The target is a bacterial GST N-terminal domain-containing protein: MDLKLYYKETCPFCKKVLRFIEKKGIKDVELVDIKADEANEKYLIEKGGMDQVPCLFIDEKPMYESMDIIKFLDEKFQ

The starting antibody Fv, numbered sequentially along each chain: VH: QVQLVQSGAEVKKPGASVKVSCKASGYTFTHYAMHWVRQAPGQGLEWMGYIGPKLGRTKYNEKFRGKATMTSDTSASTAYMELSSLRSDDTAVYYCARSDSETEIFYYWGQGTTVTVSS VL: DIVMTQSPSTLSASVGDRVTITCKASQDIGTLLAWYQQKPGKAPKLLISDASTLQSGVPSRFSGSGSGTEFTLTISSLQPDDFATYFCQQNYSGSTTFGQGTKLEIK

In silico complex, binder last:
Amino acid sequence: MDLKLYYKETCPFCKKVLRFIEKKGIKDVELVDIKADEANEKYLIEKGGMDQVPCLFIDEKPMYESMDIIKFLDEKFQ
Amino acid sequence: QVQLVQSGAEVKKPGASVKVSCKASGYTFTHYAMHWVRQAPGQGLEWMGYIGPKLGRTKYNEKFRGKATMTSDTSASTAYMELSSLRSDDTAVYYCARSDSETEIFYYWGQGTTVTVSS
Amino acid sequence: DIVMTQSPSTLSASVGDRVTITCKASQDIGTLLAWYQQKPGKAPKLLISDASTLQSGVPSRFSGSGSGTEFTLTISSLQPDDFATYFCQQNYSGSTTFGQGTKLEIK
């Protein structure tokens, strides 16, 4: 299972997901900063369908909304 | 400058349907979700759902699933919300609204469209 | 759904007063709360995001505070332009909800 979290450092909803990942010690999620490389923001728009963060890609399929992402990660990494 | 301009007021009979439009300008229409919010007379605000125009992704508040249908026309930079099987308690002002890329907080609002359902 | 409860429902105040409006969430929402101002016949206007972040162009007499389940909107010195209805909104869950509103009236 390939997990990539597209995020922005200034986004409060992204920070909520990032704090959850850190608190639970989850290591198997790649963190992709959309401001570090324009290719990341392009991928987010093209494959996620919106210029919106946070977005978790699960085997390249987008999941939006921070609480849905947290719920998925909590269930996956119990 | 971001602008959201909605279609005009509608008066409908029970059982009919209505389609409200929201024409967007001042930003890349396909990059952002368009949300719909209703406000019944003298009442608060109620989120109905959104459409992401690029891929056609929709999310509905379960209260409005089956009642509301959200679509868009990217060539016209226009979002639509259709209400079916209208009842008198569907009488409300309906707003389109756009969030920022970071939140589901509504920075930009249409002027609202009044839908009145009466016999 | 997360229920947002505002108090009071109606507030009468005079120009120059300090006013406080409270919003309570049915569960812990962190700081993921926004405040809106709405005048009759107009769309809502965003005032505050993330519980306390004042939006550009909003007068500094507006402030927000709180976290968890209890939040406040404060107007430090009420002006004539501030008579409106105020709504809080949680955006913690994917199904955002608003408080029922607080109508601020001139005394």

All structures and effects described here are computed, and none has been confirmed by experiment.

Problem: In the starting design, heavy-chain S101 hydrogen-bonds to target K8 and, backbone to backbone, to V53. Heavy-chain E102 lies against target C11 and forms a salt bridge with K8. What do S101A and E102W do together?

Solution: Predicted affinity decreases sharply, and the parent, meaning the best design so far, stays as it is. No reliable pose emerges, though losing both polar links to target K8 is a plausible cause.

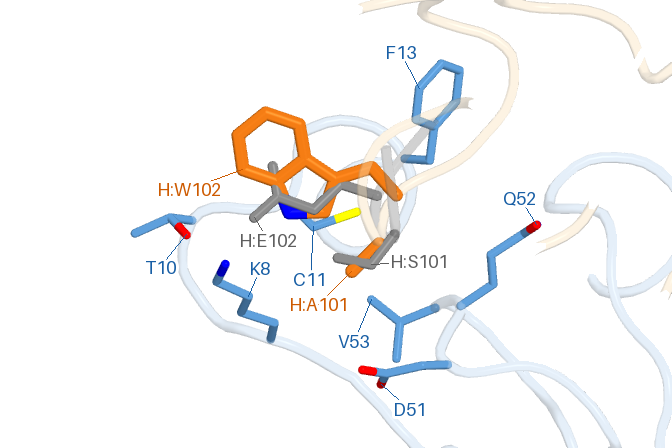
Heavy-chain S101A and E102W near target K8, C11 and V53, with old side chains gray, new ones orange and target residues blue. Only one of the repeated predictions is pictured each time, with dashes for its possible hydrogen bonds; the text counts only contacts that most of the models share.

Problem: Heavy-chain R57 rests on target Y64, and light-chain N91 on target F13. How does a design with R57P and N91D fare?

Solution: The predicted effect is strongly negative, and the antibody cannot be placed with confidence. Proline may distort its loop, or aspartate may sit poorly beside an aromatic ring.

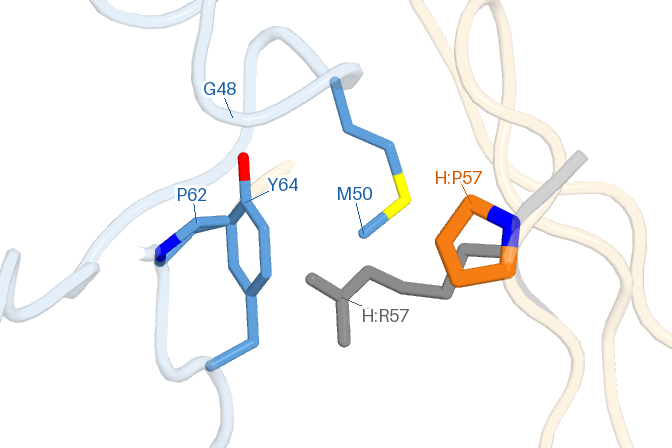
Heavy-chain R57P, overlaid on the parent's pose, near target P62 and Y64.

Problem: Heavy-chain T103 touches target F13, while heavy-chain E104 sits near the like-charged target E65. What follows from T103I and E104R?

Solution: Predicted affinity increases, and both changes enter the parent. Isoleucine keeps the F13 contact, and arginine forms a salt bridge with E65. Turning repulsion into attraction is the likely reason, although the changes are not tested separately.

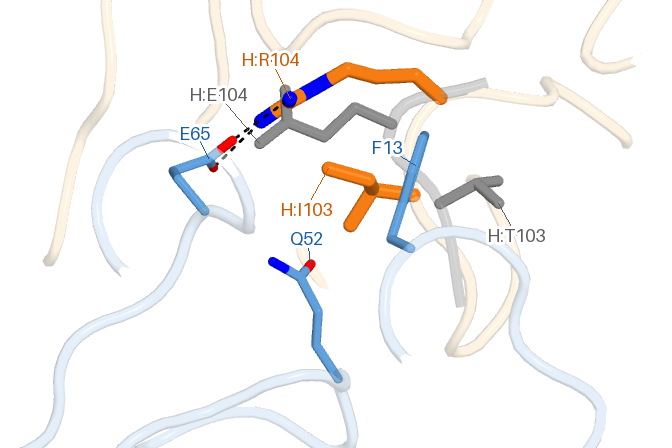
Heavy-chain T103I and E104R with target F13, Q52 and E65.

Problem: Light-chain G94 only grazes target E65. What happens with G94E?

Solution: The modelled interface improves greatly, making this design the parent. The glutamate lies against target F13, E65 and S66, and hydrogen-bonds to both the side chain and backbone of S66. These bonds to a helix residue apparently outweigh the repulsion from nearby E65.

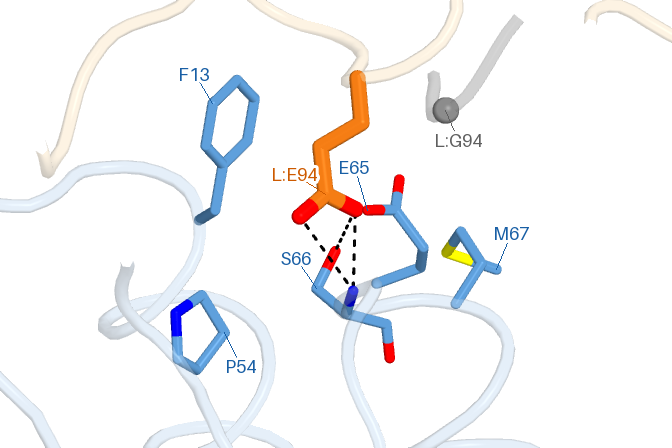
Light-chain G94E beside target F13, E65 and S66.

Problem: Heavy-chain Y50 contacts target M50 and E65 and hydrogen-bonds to Q52 and E65. What is the effect of Y50T?

Solution: Predicted affinity is much lower, with no dependable pose to inspect. Threonine keeps a hydroxyl group but probably lacks the reach and broad surface of tyrosine.

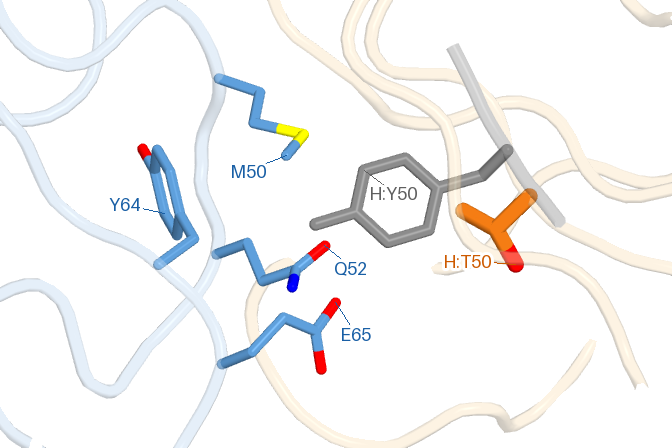
Heavy-chain Y50T with target M50, Q52 and E65.

Problem: Heavy-chain K54 lies along target I45, E46 and G49, forming a salt bridge with E46. How does K54A compare?

Solution: Predicted affinity is essentially unchanged, and the parent keeps lysine. Alanine touches only target G49. The salt bridge may be worth little, as is common where water competes for the charges.

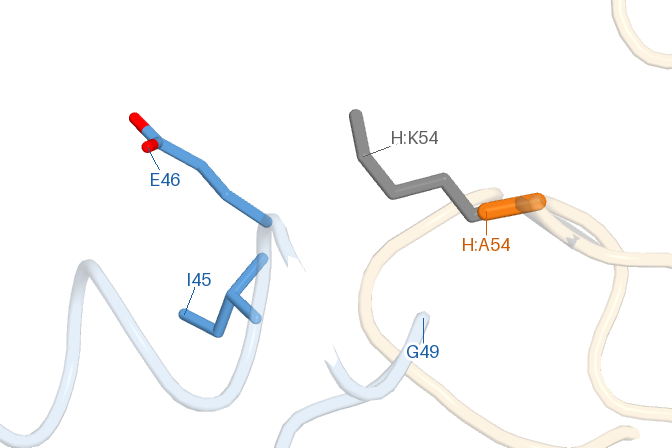
Heavy-chain K54A near target I45, E46 and G49.

Problem: Heavy-chain R57 touches target Y64 and now also hydrogen-bonds to the backbone of target P62. What does R57I do?

Solution: The predicted effect is positive, and R57I is carried forward. Isoleucine gives up the hydrogen bond but nestles against target M50 as well as Y64. A compact hydrophobic side chain seems to suit this methionine and aromatic ring better than a flexible, charged one.

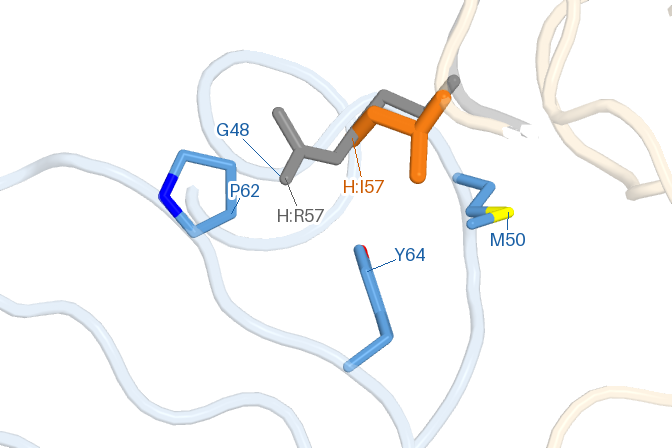
Heavy-chain R57I with target M50, P62 and Y64.

Problem: Heavy-chain R104 leans on target F13 and pairs with the charge of target E65. What comes of R104Y?

Solution: The modelled interface deteriorates markedly. Tyrosine still touches F13 and hydrogen-bonds to E65, but the salt bridge is gone. Positive charge probably matters here, especially with light-chain E94 also close to target E65.

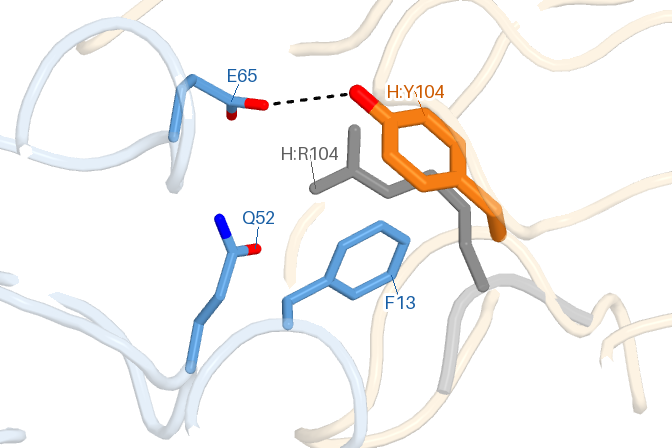
Heavy-chain R104Y beside target F13 and E65.

Problem: Heavy-chain E102 touches target C11, salt-bridges to K8 and hydrogen-bonds to T10. Light-chain E94 contacts target F13 and E65 and bonds to S66. What if both are shortened, by E102D and E94D?

Solution: Predicted affinity decreases. Heavy-chain D102 keeps the salt bridge but loses target T10. Light-chain D94 keeps the S66 bonds and adds one to the backbone of target M67, but loses F13. Either loss could be responsible.

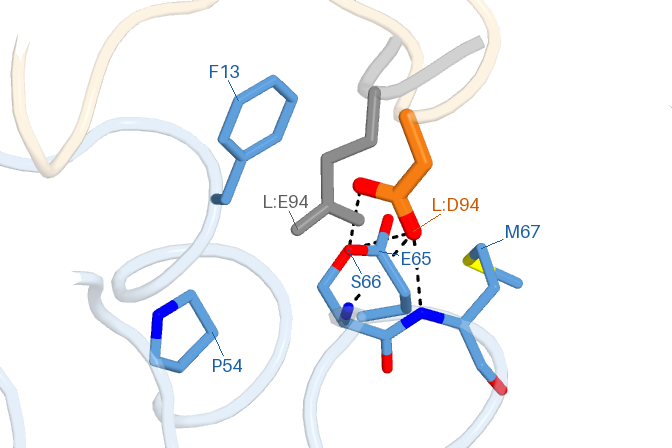
Light-chain E94D with target F13, S66 and M67.

Problem: Heavy-chain G52 just brushes target M50, while light-chain E94 bonds to target S66. How do G52I and E94Y fare together?

Solution: Predicted affinity is far lower, and the pose is uncertain. Isoleucine may crowd a space suited to glycine, or tyrosine may forfeit the S66 bonds; this design cannot separate the two.

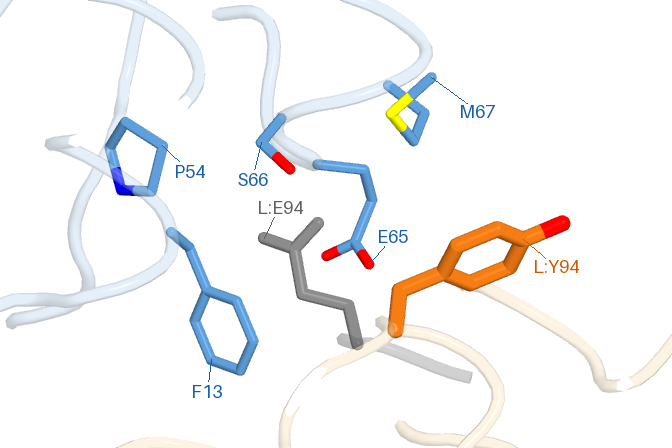
Light-chain E94Y, overlaid on the parent's pose, near target F13, E65 and S66.

Problem: Heavy-chain I103 now rests on target P12. What is the effect of I103E?

Solution: The predicted effect is neutral, and the parent stands. Glutamate makes only faint contact with target P12 and F13, suggesting that packing here adds little and that heavy-chain E104R drove the earlier paired gain.

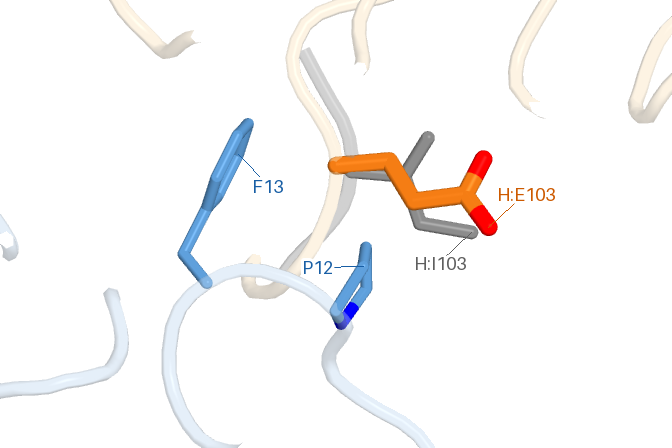
Heavy-chain I103E near target P12 and F13.

Problem: Heavy-chain Y50 spans target M50, Q52 and E65. What happens with Y50D?

Solution: Predicted affinity decreases steeply. Aspartate loses the tyrosine's packing and hydrogen bonds and puts a negative charge near target E65. Repulsion may contribute, but the similar result with neutral threonine points to the loss of tyrosine itself.

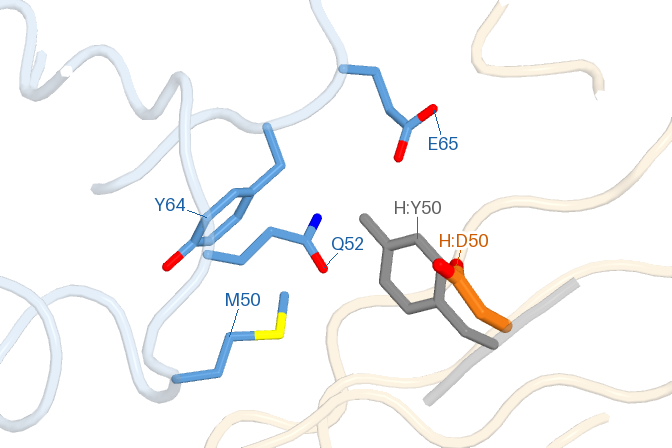
Heavy-chain Y50D with target M50, Q52 and E65.

Problem: Heavy-chain H31 touches target I45 and shares a backbone hydrogen bond with D51. Light-chain E94 meets target F13, E65 and S66. What do H31K and E94I do?

Solution: The predicted effect is negative. Lysine preserves the histidine's contacts, whereas isoleucine retains only target F13. Heavy-chain S101 also loses its bonds to target K8 and V53, so the missing S66 bonds may be only part of the cause.

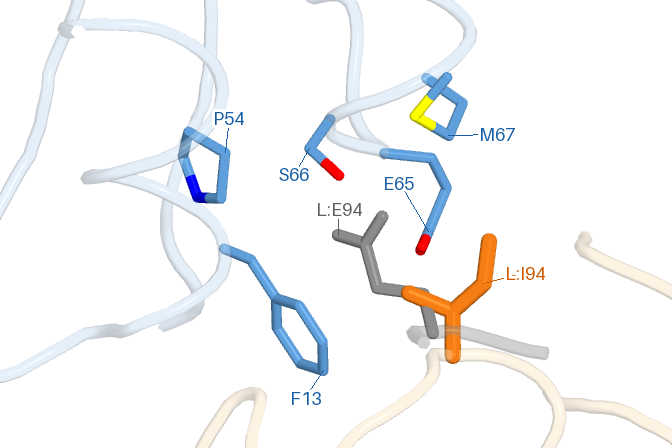
Light-chain E94I beside target F13, E65 and S66.

Problem: Light-chain E94 reaches both target F13 and S66. What does E94D do alone?

Solution: Predicted affinity is much lower. Aspartate bonds to target S66 and M67, but both it and heavy-chain R104 lose contact with target F13. Glutamate's extra methylene probably allows bonding and packing at once.

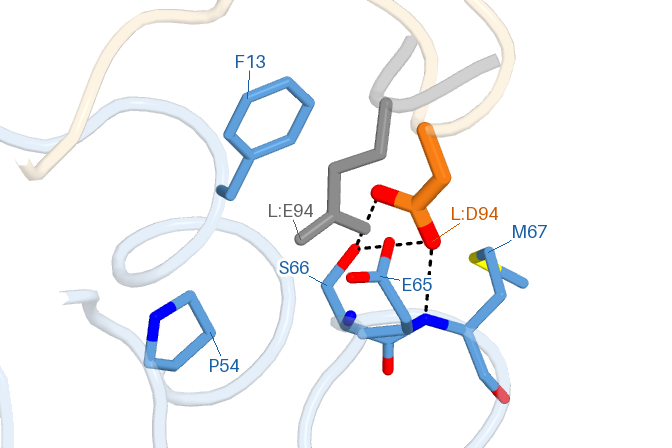
Light-chain E94D near target F13, S66 and M67.

Problem: Heavy-chain E102 engages target K8, T10 and C11. What does E102D do alone?

Solution: Predicted affinity holds steady, and the parent keeps glutamate. Aspartate retains the K8 salt bridge and C11 contact, so the T10 bond appears dispensable. This implicates light-chain E94D in the earlier pair, though the contacts do not explain why that pair suffers less than E94D alone.

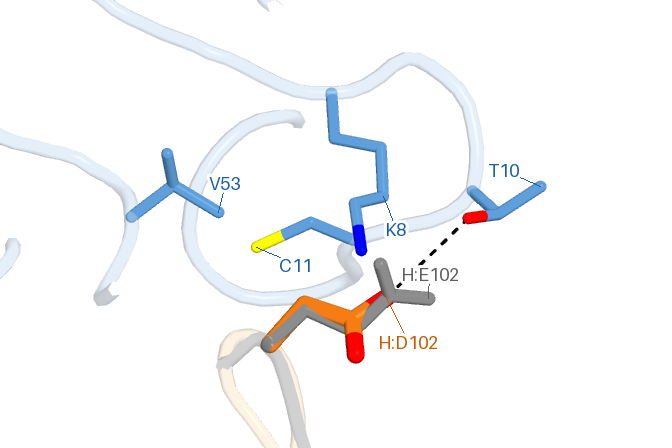
Heavy-chain E102D with target K8, T10 and C11.

Problem: Light-chain E94 touches target F13 and bonds to S66, close to the negative charge of E65. How does E94H compare?

Solution: The modelled interface deteriorates severely. Histidine touches only target M67, and heavy-chain R104 again loses F13. Removing the like charge apparently cannot make up for the lost bonds and packing.

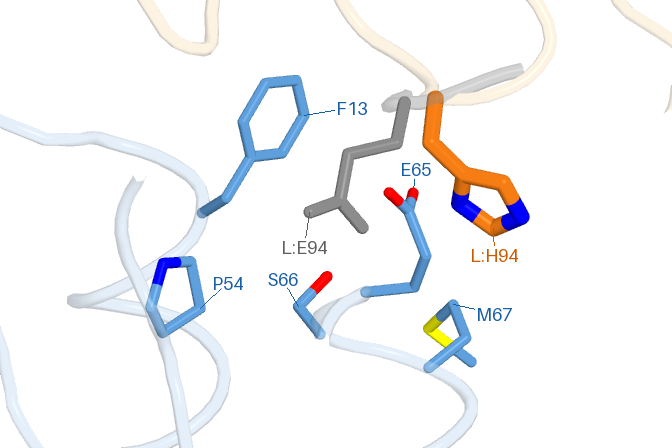
Light-chain E94H beside target F13, S66 and M67.

Problem: Heavy-chain A33 lightly contacts target M50 and Q52, and heavy-chain I103 sits on target P12. What follows from A33P and I103T?

Solution: The modelled interface is about as good as before, and neither change is kept. Proline settles against target M50, while threonine only skims F13. Both positions may be tolerant, or small effects may cancel.

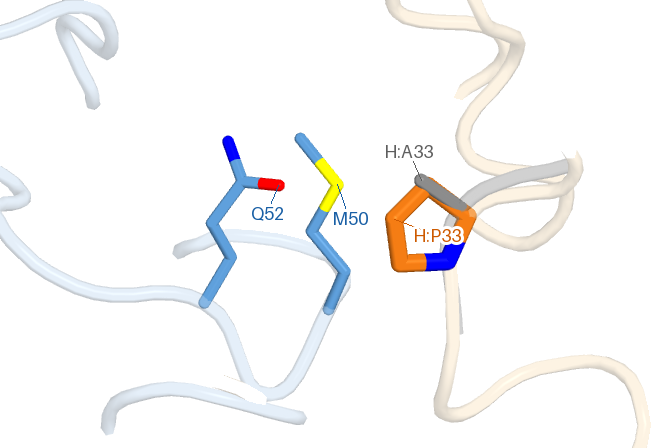
Heavy-chain A33P near target M50 and Q52.

Problem: Heavy-chain H31 contacts target I45 and D51, while heavy-chain K59 touches target E65 and salt-bridges to D68. What comes of H31W and K59H?

Solution: Predicted affinity stays about level, leaving the parent in place. Tryptophan keeps the I45 contact and the backbone bond to D51, which needs no particular side chain. Histidine still touches E65, and the lost D68 salt bridge seems to cost little.

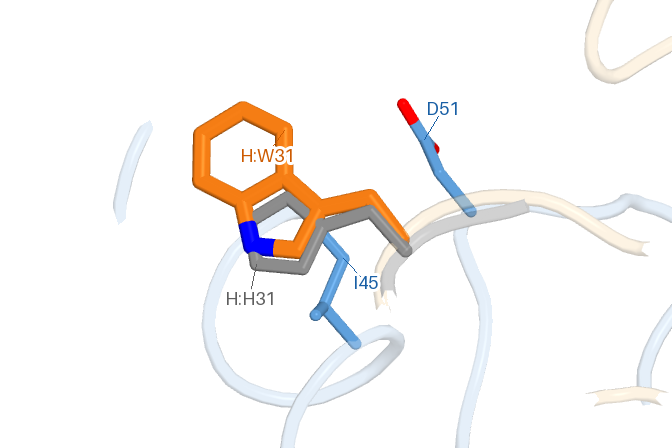
Heavy-chain H31W with target I45 and D51.

The best design carries heavy-chain R57I, T103I and E104R with light-chain G94E, and its predicted affinity is far higher than that of the start: VH: QVQLVQSGAEVKKPGASVKVSCKASGYTFTHYAMHWVRQAPGQGLEWMGYIGPKLGITKYNEKFRGKATMTSDTSASTAYMELSSLRSDDTAVYYCARSDSEIRIFYYWGQGTTVTVSS VL: DIVMTQSPSTLSASVGDRVTITCKASQDIGTLLAWYQQKPGKAPKLLISDASTLQSGVPSRFSGSGSGTEFTLTISSLQPDDFATYFCQQNYSESTTFGQGTKLEIK

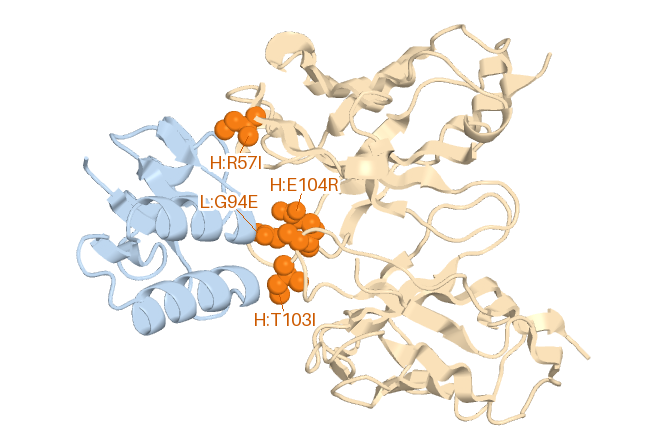
The final complex, with the target pale blue, the antibody pale orange and side chains that differ from the start as orange spheres.

The predictions favor an interface built around target F13, E65 and S66 and the neighboring M50, Q52 and Y64. Light-chain position 94 does best with glutamate, long enough to touch target F13 while bonding to S66. On the heavy chain, the preferred residues are arginine at 104 to pair with target E65, tyrosine at 50 for packing and hydrogen bonds, and hydrophobic isoleucine at 57 against target M50 and Y64. Heavy-chain S101 and an acidic residue at 102, both facing target K8, also look worth keeping, although they are only removed together.

Heavy-chain positions 31, 33, 54, 59 and 103 appear more forgiving. The predictions argue against shortening or neutralizing light-chain E94, putting a small side chain at heavy-chain 50, or giving up the positive charge at heavy-chain 104.